Editing a minibinder against a Rickettsia O-linked GlcNAc transferase

The surface this binder covered was a stretch of helices and connecting loops on the O-linked GlcNAc transferase from Rickettsia, with a mix of hydrophobic, polar and charged side chains. Every structure and binding effect described here was a computational prediction, not a measurement.

Target sequence, possibly one domain of the protein: MQHEISIKLEHSRYEAAIRNCEKSKELEPHDKAICLLYLGKYEEAINNLNKAIELNPNAASRYYNKGQCLYRLKRLEEAIEAYDNTISLRPRDAKSYNNKGKCLYELGRLEEARIALEKAVKLRPYYGIAKHNRNILIRKFGKQYRARVVL

Starting binder, 70 residues: MKLYKFLHSIAAELMKKGEVKKLIDLYDEIFHNIEMDIEENKNPEELRELLKEVESQFKEKIKEFRKKNR

A model of the two together, with the target as the first chain:
Amino acid sequence: MQHEISIKLEHSRYEAAIRNCEKSKELEPHDKAICLLYLGKYEEAINNLNKAIELNPNAASRYYNKGQCLYRLKRLEEAIEAYDNTISLRPRDAKSYNNKGKCLYELGRLEEARIALEKAVKLRPYYGIAKHNRNILIRKFGKQYRARVVL
Amino acid sequence: MKLYKFLHSIAAELMKKGEVKKLIDLYDEIFHNIEMDIEENKNPEELRELLKEVESQFKEKIKEFRKKNR
């Protein structure tokens, strides 16, 4: 399955950005977690996201970013739960359905992956990443999935 | 503020490496994050200003890539 983006960046090439993130005591937990996520420090990012969720449990972005960290750590069931929390708060969030579908695909839960990816495409018809991921799934598992998908 | 400077640092490295797809994906994720926060905030004006600044930064980087061609 094609990945949308490599979020992990080479540590040594981003030394200044790392120092800025680590030095800033003024970053709120969510902003710090975003920095840590792009630096590939996923467990530290999750710690900060959990703090941010405690401060505002209705903020969808915290659950979404937690899902991304969990996905990078290959904690796939937990990532799905985080994306489901995002979807609960934002039922039309195409990116969360797409990312849930990627997790389901990697777990081998292929029918559920197809359903999630179809939802992402329906919500954002020009969301090319979700369409691409759905097409990969169709090719890998044959015509029976293809007959159920409107292309 | 500090998130904008951090983003600029990462984007600069992606520009230097010619990683256009990764640059687009980075900004797409940041736009998505800010938009979620705007929807959930009673006083989103700082977030709207941040979104405009990030959009301006993105447009500048893409224009630079198109001029240089890899």

The binder had three helices and met the target with the first two. Each round was built on, and compared with, the best design so far, called the parent sequence. Target residues are marked as such below, and all others are the binder's.

Round 1 made M15F + D37M, a variant predicted to bind more avidly than the parent sequence. On helix 2, D37 had formed a hydrogen bond with target S61 and a salt bridge with target R62, whereas M37 lay against target H30. The binder shifted, M36 left target A60, and E40 picked up a hydrogen bond to target S61. Flexible, nonpolar methionine may have suited the histidine ring, though F15, on helix 1 and without steady target contact, could also have contributed. Both edits were kept.

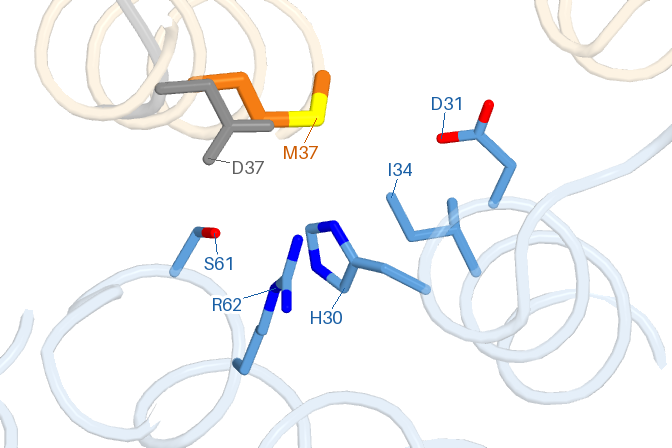
D37M near target H30, S61 and R62, with the old side chain in gray, the new one in orange and target residues in blue. Each close-up shows one of several predicted models, with close polar atoms joined by dashes; the text counts only contacts that most of the models share.

For M36H + E40F in round 2, the model expected binding to fall sharply. M36 had rested on target S61, Y64 and R90, while E40, further along helix 2, hydrogen-bonded to the backbone of target A60 and S61 and to the serine side chain. The variant could not be placed reliably, so it had no contacts to read. Phenylalanine cannot accept those hydrogen bonds, and histidine is more polar and rigid than methionine, so either edit might have been responsible.

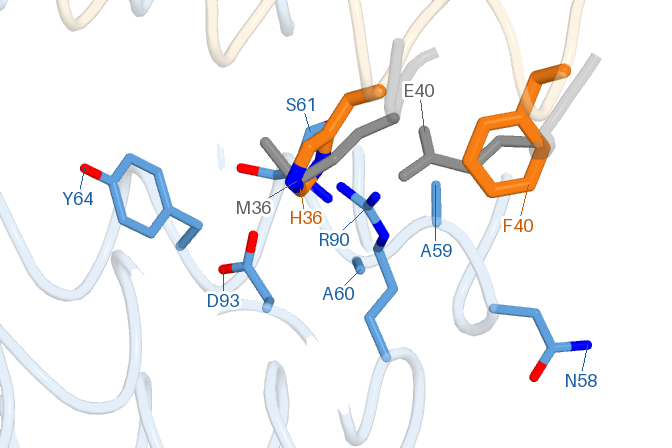
M36H + E40F with target A60, S61, Y64 and R90.

Round 3 tried N33Q + E40K, which per the model probably lowered affinity a great deal. Again no trustworthy complex emerged. N33, on helix 2, had hydrogen-bonded to target N65, and the longer glutamine may have overshot that partner. Lysine at 40 replaced a hydrogen-bond acceptor with a donor, a poor match for backbone NH groups.

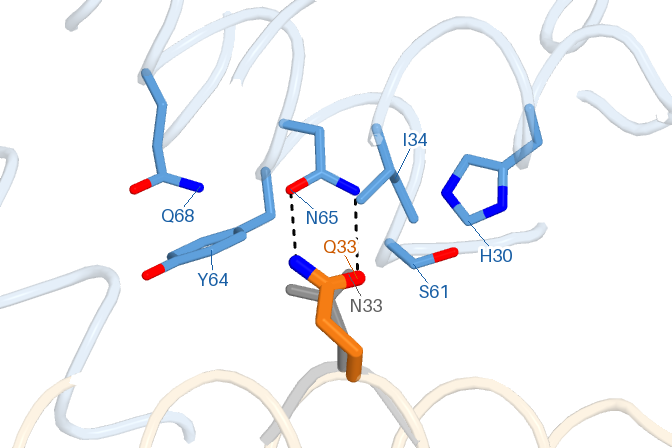
N33Q beside target S61, Y64 and N65.

The L3T + E29R variant of round 4 was predicted to bind far less avidly than the parent sequence. T3, on helix 1, kept leucine's contacts with target D31 and I34 and added a hydrogen bond to the backbone of target D31. On helix 2, however, E29 had hydrogen-bonded to target Y64 and paired with target K95, while R29 lay on target Y38, near the positive target R72. The binder moved, and F6 came off target Y38. Charge reversal looked the likelier culprit.

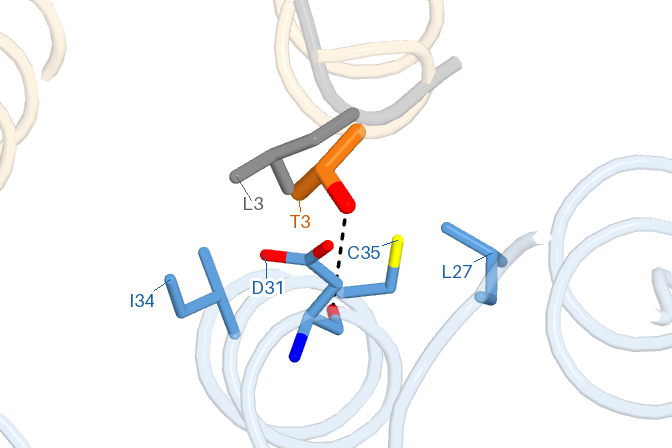
L3T next to target D31 and I34.

With S9A + K16R + I34L in round 5, binding was expected to rise. On helix 1, A9 touched target Y14 as serine had, and R16 formed a salt bridge with target E10, where K16 had sat near the like-charged target R13. Position 34, on helix 2, had no steady target contact either way. F6 gained packing against target I18 and C21. Better charge pairing may have helped, as may the stronger helix preference of alanine and leucine. All three edits were carried forward.

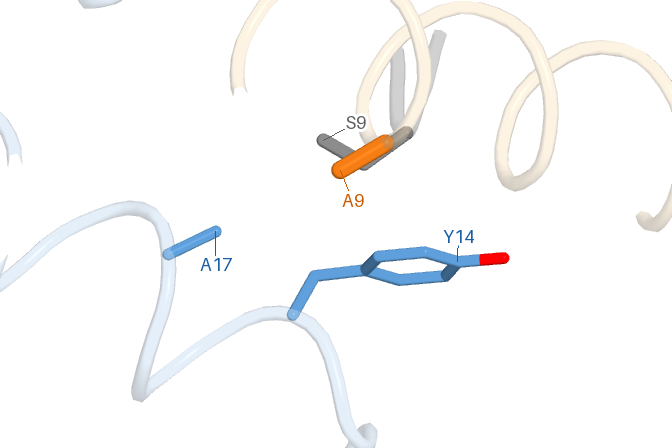
S9A facing target Y14 and A17.

Round 6 introduced F6L + E13L + E40G, which probably cut affinity heavily, according to the model. On helix 1, F6 had spanned target I18, C21, C35, Y38 and L39, but L6 reached only target I18. L13 touched target Y14 just as glutamate had. G40 lost all steady contact, and the binder shifted. An underfilled hydrophobic patch and the missing hydrogen bonds were both plausible causes.

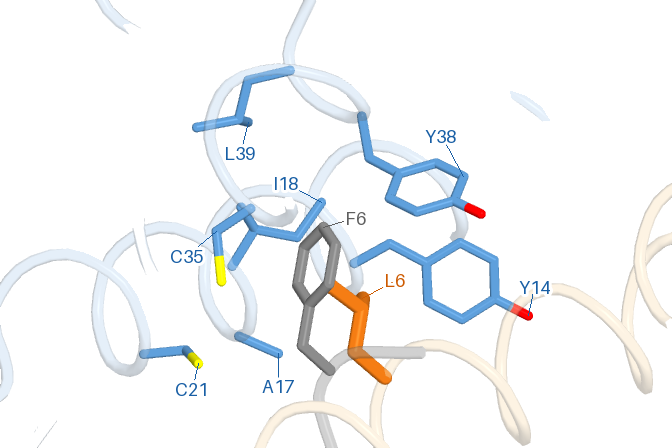
F6L among target I18, C21, C35, Y38 and L39.

In round 7, K2H + L3Y + E29L was predicted to bind less avidly than the parent sequence. H2 gave up lysine's salt bridge with target E26, while Y3 still sat on target D31 and I34. L29 traded glutamate's polar bonds for packing on target L37, Y38, Y64 and Q68. The binder repositioned, with F6 leaving target Y38. As in round 4, this suggested that packing at 29 was no substitute for the carboxylate.

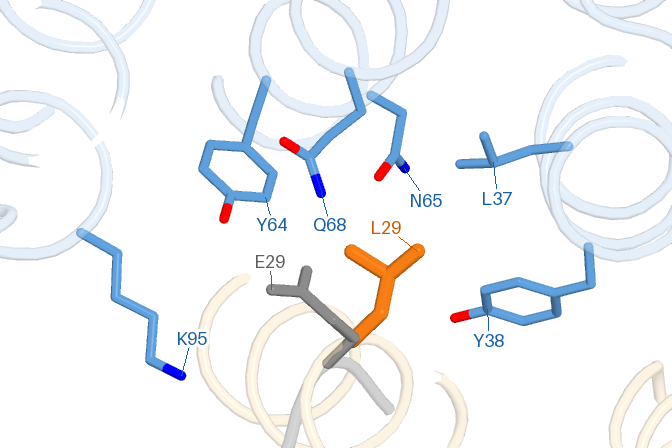
E29L with target L37, Y38, Y64, Q68 and K95.

For round 8's K21E + N33D, the model expected binding to fall. K21, on helix 2, had only grazed target H3, and E21 made no steady contact. D33 retained the hydrogen bond to target N65, although the binder shifted and E40 stopped packing on target S61. Burying a charge at 33 may have been costly, but the contacts gave no clear explanation.

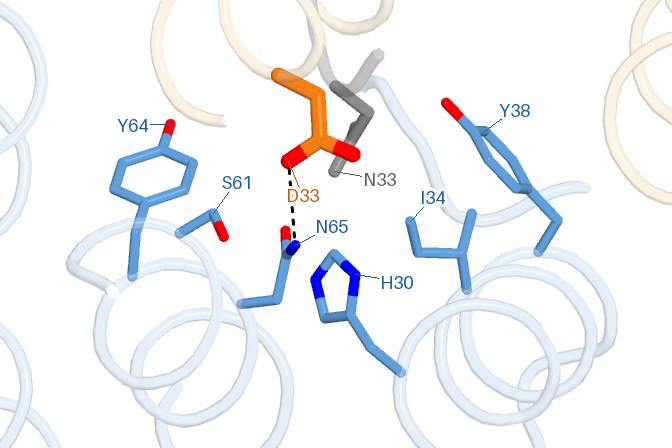
N33D beside target Y64 and N65.

Round 9 brought I10V + E39R, and per the model it probably lowered affinity. On helix 1, I10 had brushed target I18, and V10 rested on target Y14 instead. On helix 2, the salt bridge from E39 to target R90 gave way to two arginines side by side. Repulsion there was the simplest reading, though the smaller valine could have shared the blame.

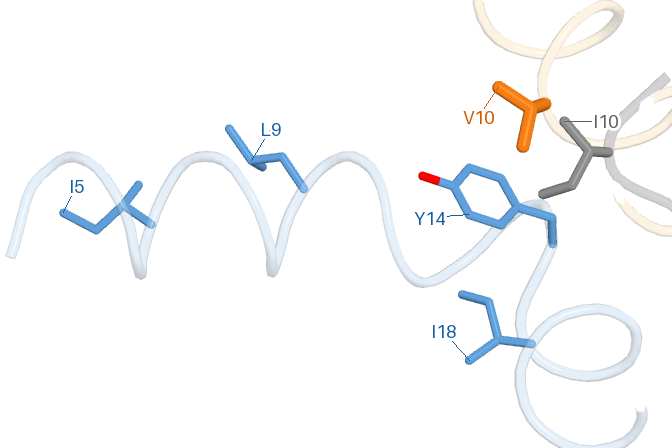
I10V near target Y14 and I18.

The round 10 variant, M1I + L23D + Y27F, was predicted to bind much less avidly than the parent sequence. None of these positions, at the N-terminus and on helix 2, touched the target steadily before or after, and small contact changes elsewhere hardly explained the drop. Aspartate is a poor helix former and dislikes burial, so L23D may have disturbed the binder's own fold.

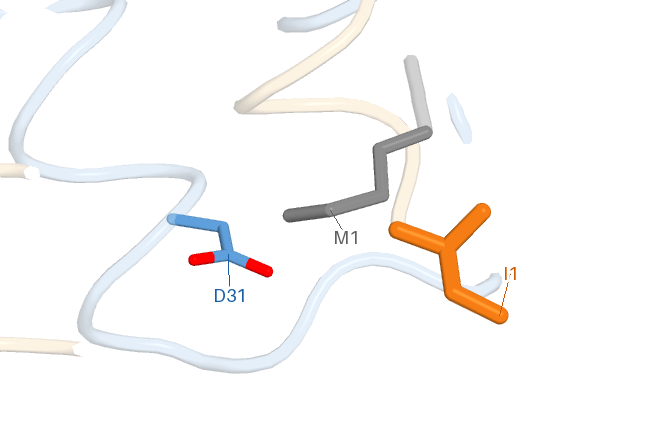
M1I shown with target D31.

For K2P + I10L in round 11, the model expected binding to rise. P2 exchanged the salt bridge with target E26 for packing on target L27, and proline is usually comfortable at the start of a helix. Where I10 had skimmed target I18, L10 settled on target Y38, perhaps because leucine branches further from the backbone. Elsewhere, D28 gained a salt bridge with target R124, E29 packed on target Y64, and F6 left target C21. The two edits were kept together, their shares unknown.

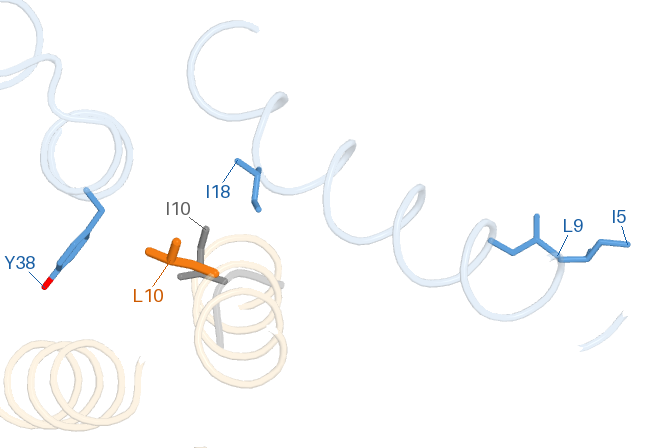
I10L with target I18 and Y38.

Round 12 tested A12Y + L26I, which the model predicted would weaken affinity greatly. Position 12, on helix 1, had no steady target contact as either residue, and I26, on helix 2, still lay on target Y38. Nearby, E29 lost its packing on target Y64 and its hydrogen bond to target Q68. The bulky tyrosine or the beta-branched isoleucine may have nudged the helices, but the contacts accounted poorly for so large a loss.

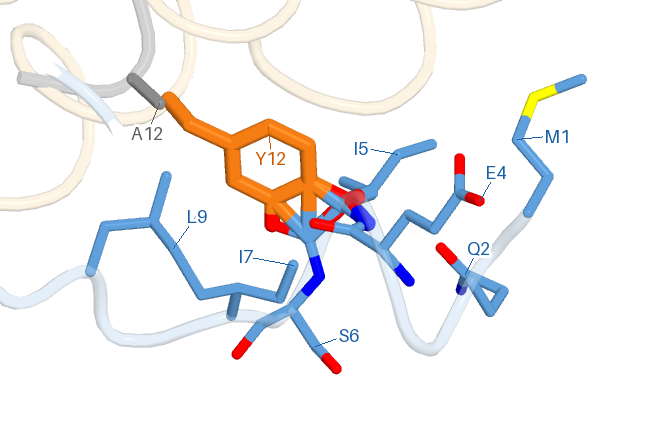
A12Y with target I5, I7 and L9.

In round 13, L14I + F65L was predicted to bind about as well as the parent sequence. Neither position, on helices 1 and 3 respectively, contacted the target steadily, and both stayed hydrophobic, which probably made the swaps easy to absorb. They were not retained.

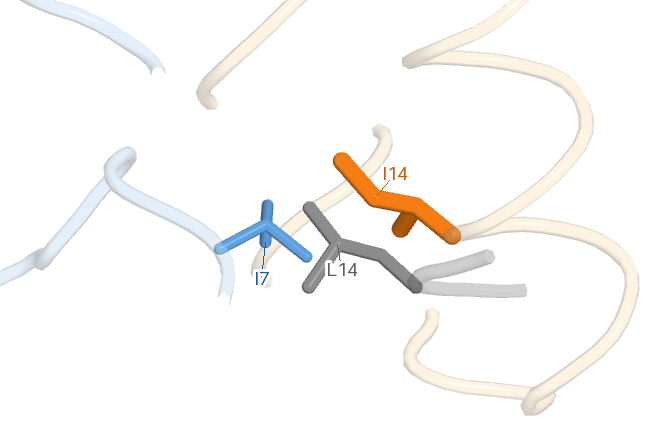
L14I shown with target I7.

With L7F + L26Y + E40K in round 14, the model expected binding to fall steeply. No dependable placement was found for this variant. L7 and L26 had both packed on target Y38, from helices 1 and 2, so larger rings may have crowded it. E40K also removed the hydrogen-bonding carboxylate again, leaving the cause unresolved.

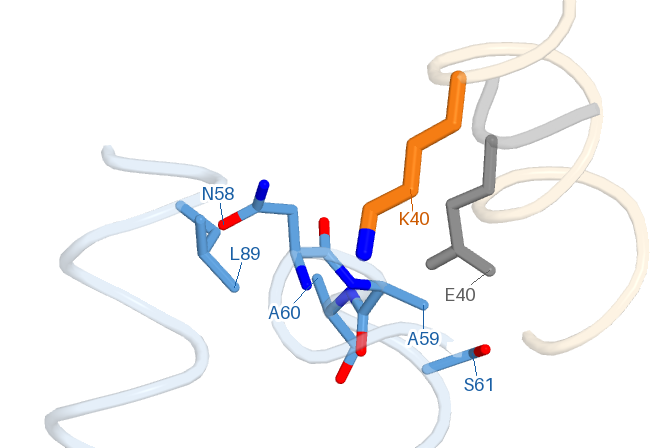
E40K near target A59, A60 and S61, with the variant laid onto the earlier design's pose.

Round 15 made L7R + E13D, which per the model probably reduced affinity. L7 had packed on target Y38, whereas R7 made only glancing contact with target I34 and Y38. D13 brushed target E10, where E13 had had no steady partner. F6 also lost target C35 and L39, suggesting that a charge at 7 loosened the neighbouring hydrophobic cluster.

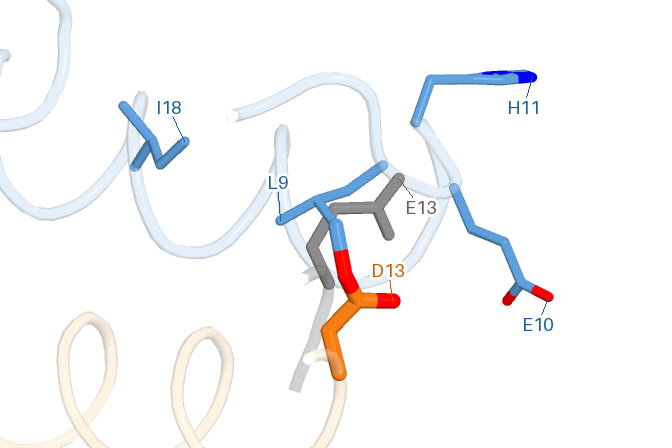
E13D near target L9, E10 and H11.

The D25E + F65L + K68L variant in round 16 was predicted to bind about as avidly as the parent sequence. On helix 2, D25 had skimmed target I129, and the longer E25 also reached target H3 and I5, just as lightly. The helix 3 positions had no steady target contact. With the charge at 25 preserved, little changed at the interface, and the parent sequence stayed.

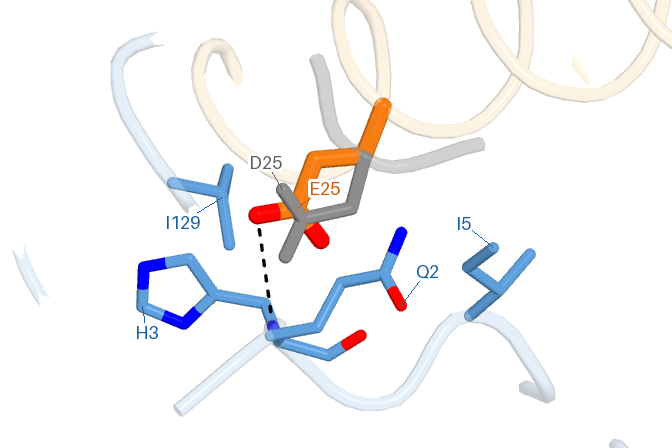
D25E with target H3, I5 and I129.

For L3Y + E40F in round 17, binding was expected to drop markedly. Y3 kept the contacts with target D31 and I34. F40 lay on target N56, N58 and A59, but the hydrogen bonds to target A60 and S61 were gone, the binder shifted, and M37 left target H30. Ring packing apparently could not replace those bonds, although L3Y was not cleared of blame.

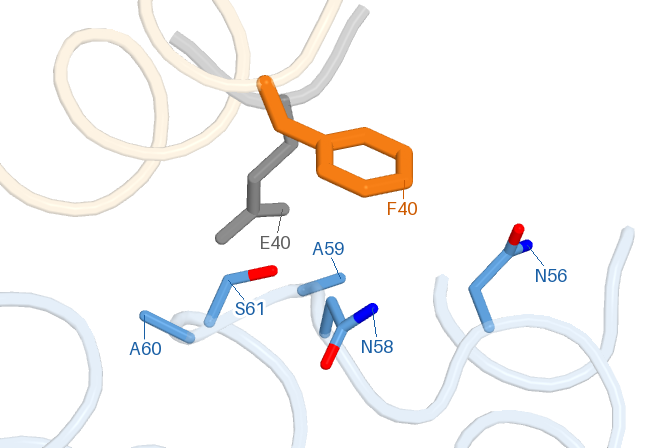
E40F against target N56, N58, A59, A60 and S61.

Round 18 tried H8Q + L10I + R16K, all on helix 1, and per the model it probably left affinity about unchanged. Position 8 had no steady contact either way, and I10 packed on target L9 while holding on to target Y38, so leucine was not essential for that contact. K16 sat near target R13, but R16 had already lost its salt bridge in the parent sequence, which may explain the indifference. These edits were not kept.

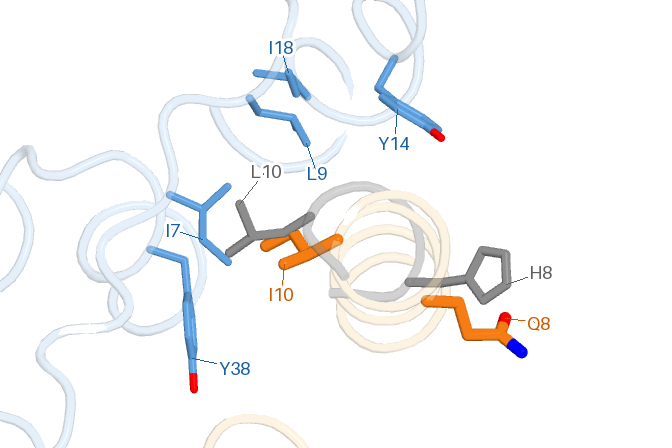
L10I + H8Q with target L9, Y14 and Y38.

The best design overall came from round 11 and carried K2P + S9A + I10L + M15F + K16R + I34L + D37M. It was predicted to bind far better than the starting design, with a confidently modelled interface.

Final binder: MPLYKFLHALAAELFRKGEVKKLIDLYDEIFHNLEMMIEENKNPEELRELLKEVESQFKEKIKEFRKKNR

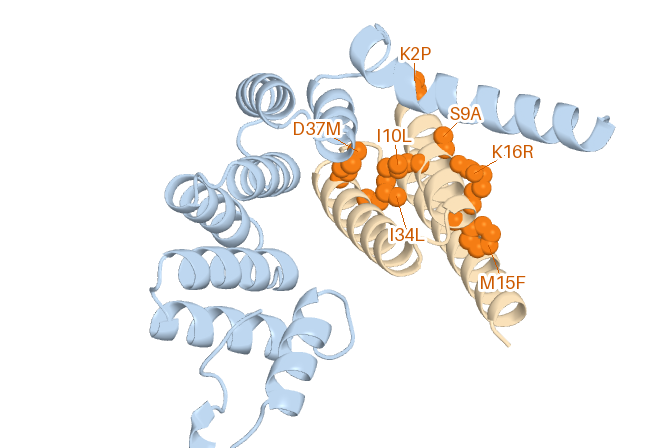
The whole final complex, with the target in pale blue, the binder in pale orange and side chains that differ from the start as orange spheres.

The edits always came in groups, so preferences at single positions remained inferences. The predictions favored a hydrophobic cluster around target Y38, with the phenylalanine at 6 also covering target A17, C35 and L39, leucines at 7 and 26, and leucine or isoleucine at 10. Around it, P2 lay on target L27, L3 on target D31 and I34, and M37 on target H30. Variants that shrank F6, charged position 7, or put rings at 7 and 26 all fared worse.

Along helix 2, the predictions favored acidic side chains facing the target's basic ones: D28 at target K95 and R124, E29 at target K95 with hydrogen bonds to target Y64 and Q68, and E39 at target R90. Between them, H32 hydrogen-bonded to target D93, a neutral N33 to target N65, and M36 packed against target Y64 and its neighbours. The most consistent signal was for E40 and its hydrogen bonds to target A60 and S61, since every variant replacing it was predicted to bind far worse. The changes to avoid, by these predictions, were losing that glutamate, putting positive charge at 29 or 39 and, more tentatively, placing a charge at a hydrophobic position such as 23, even away from the target.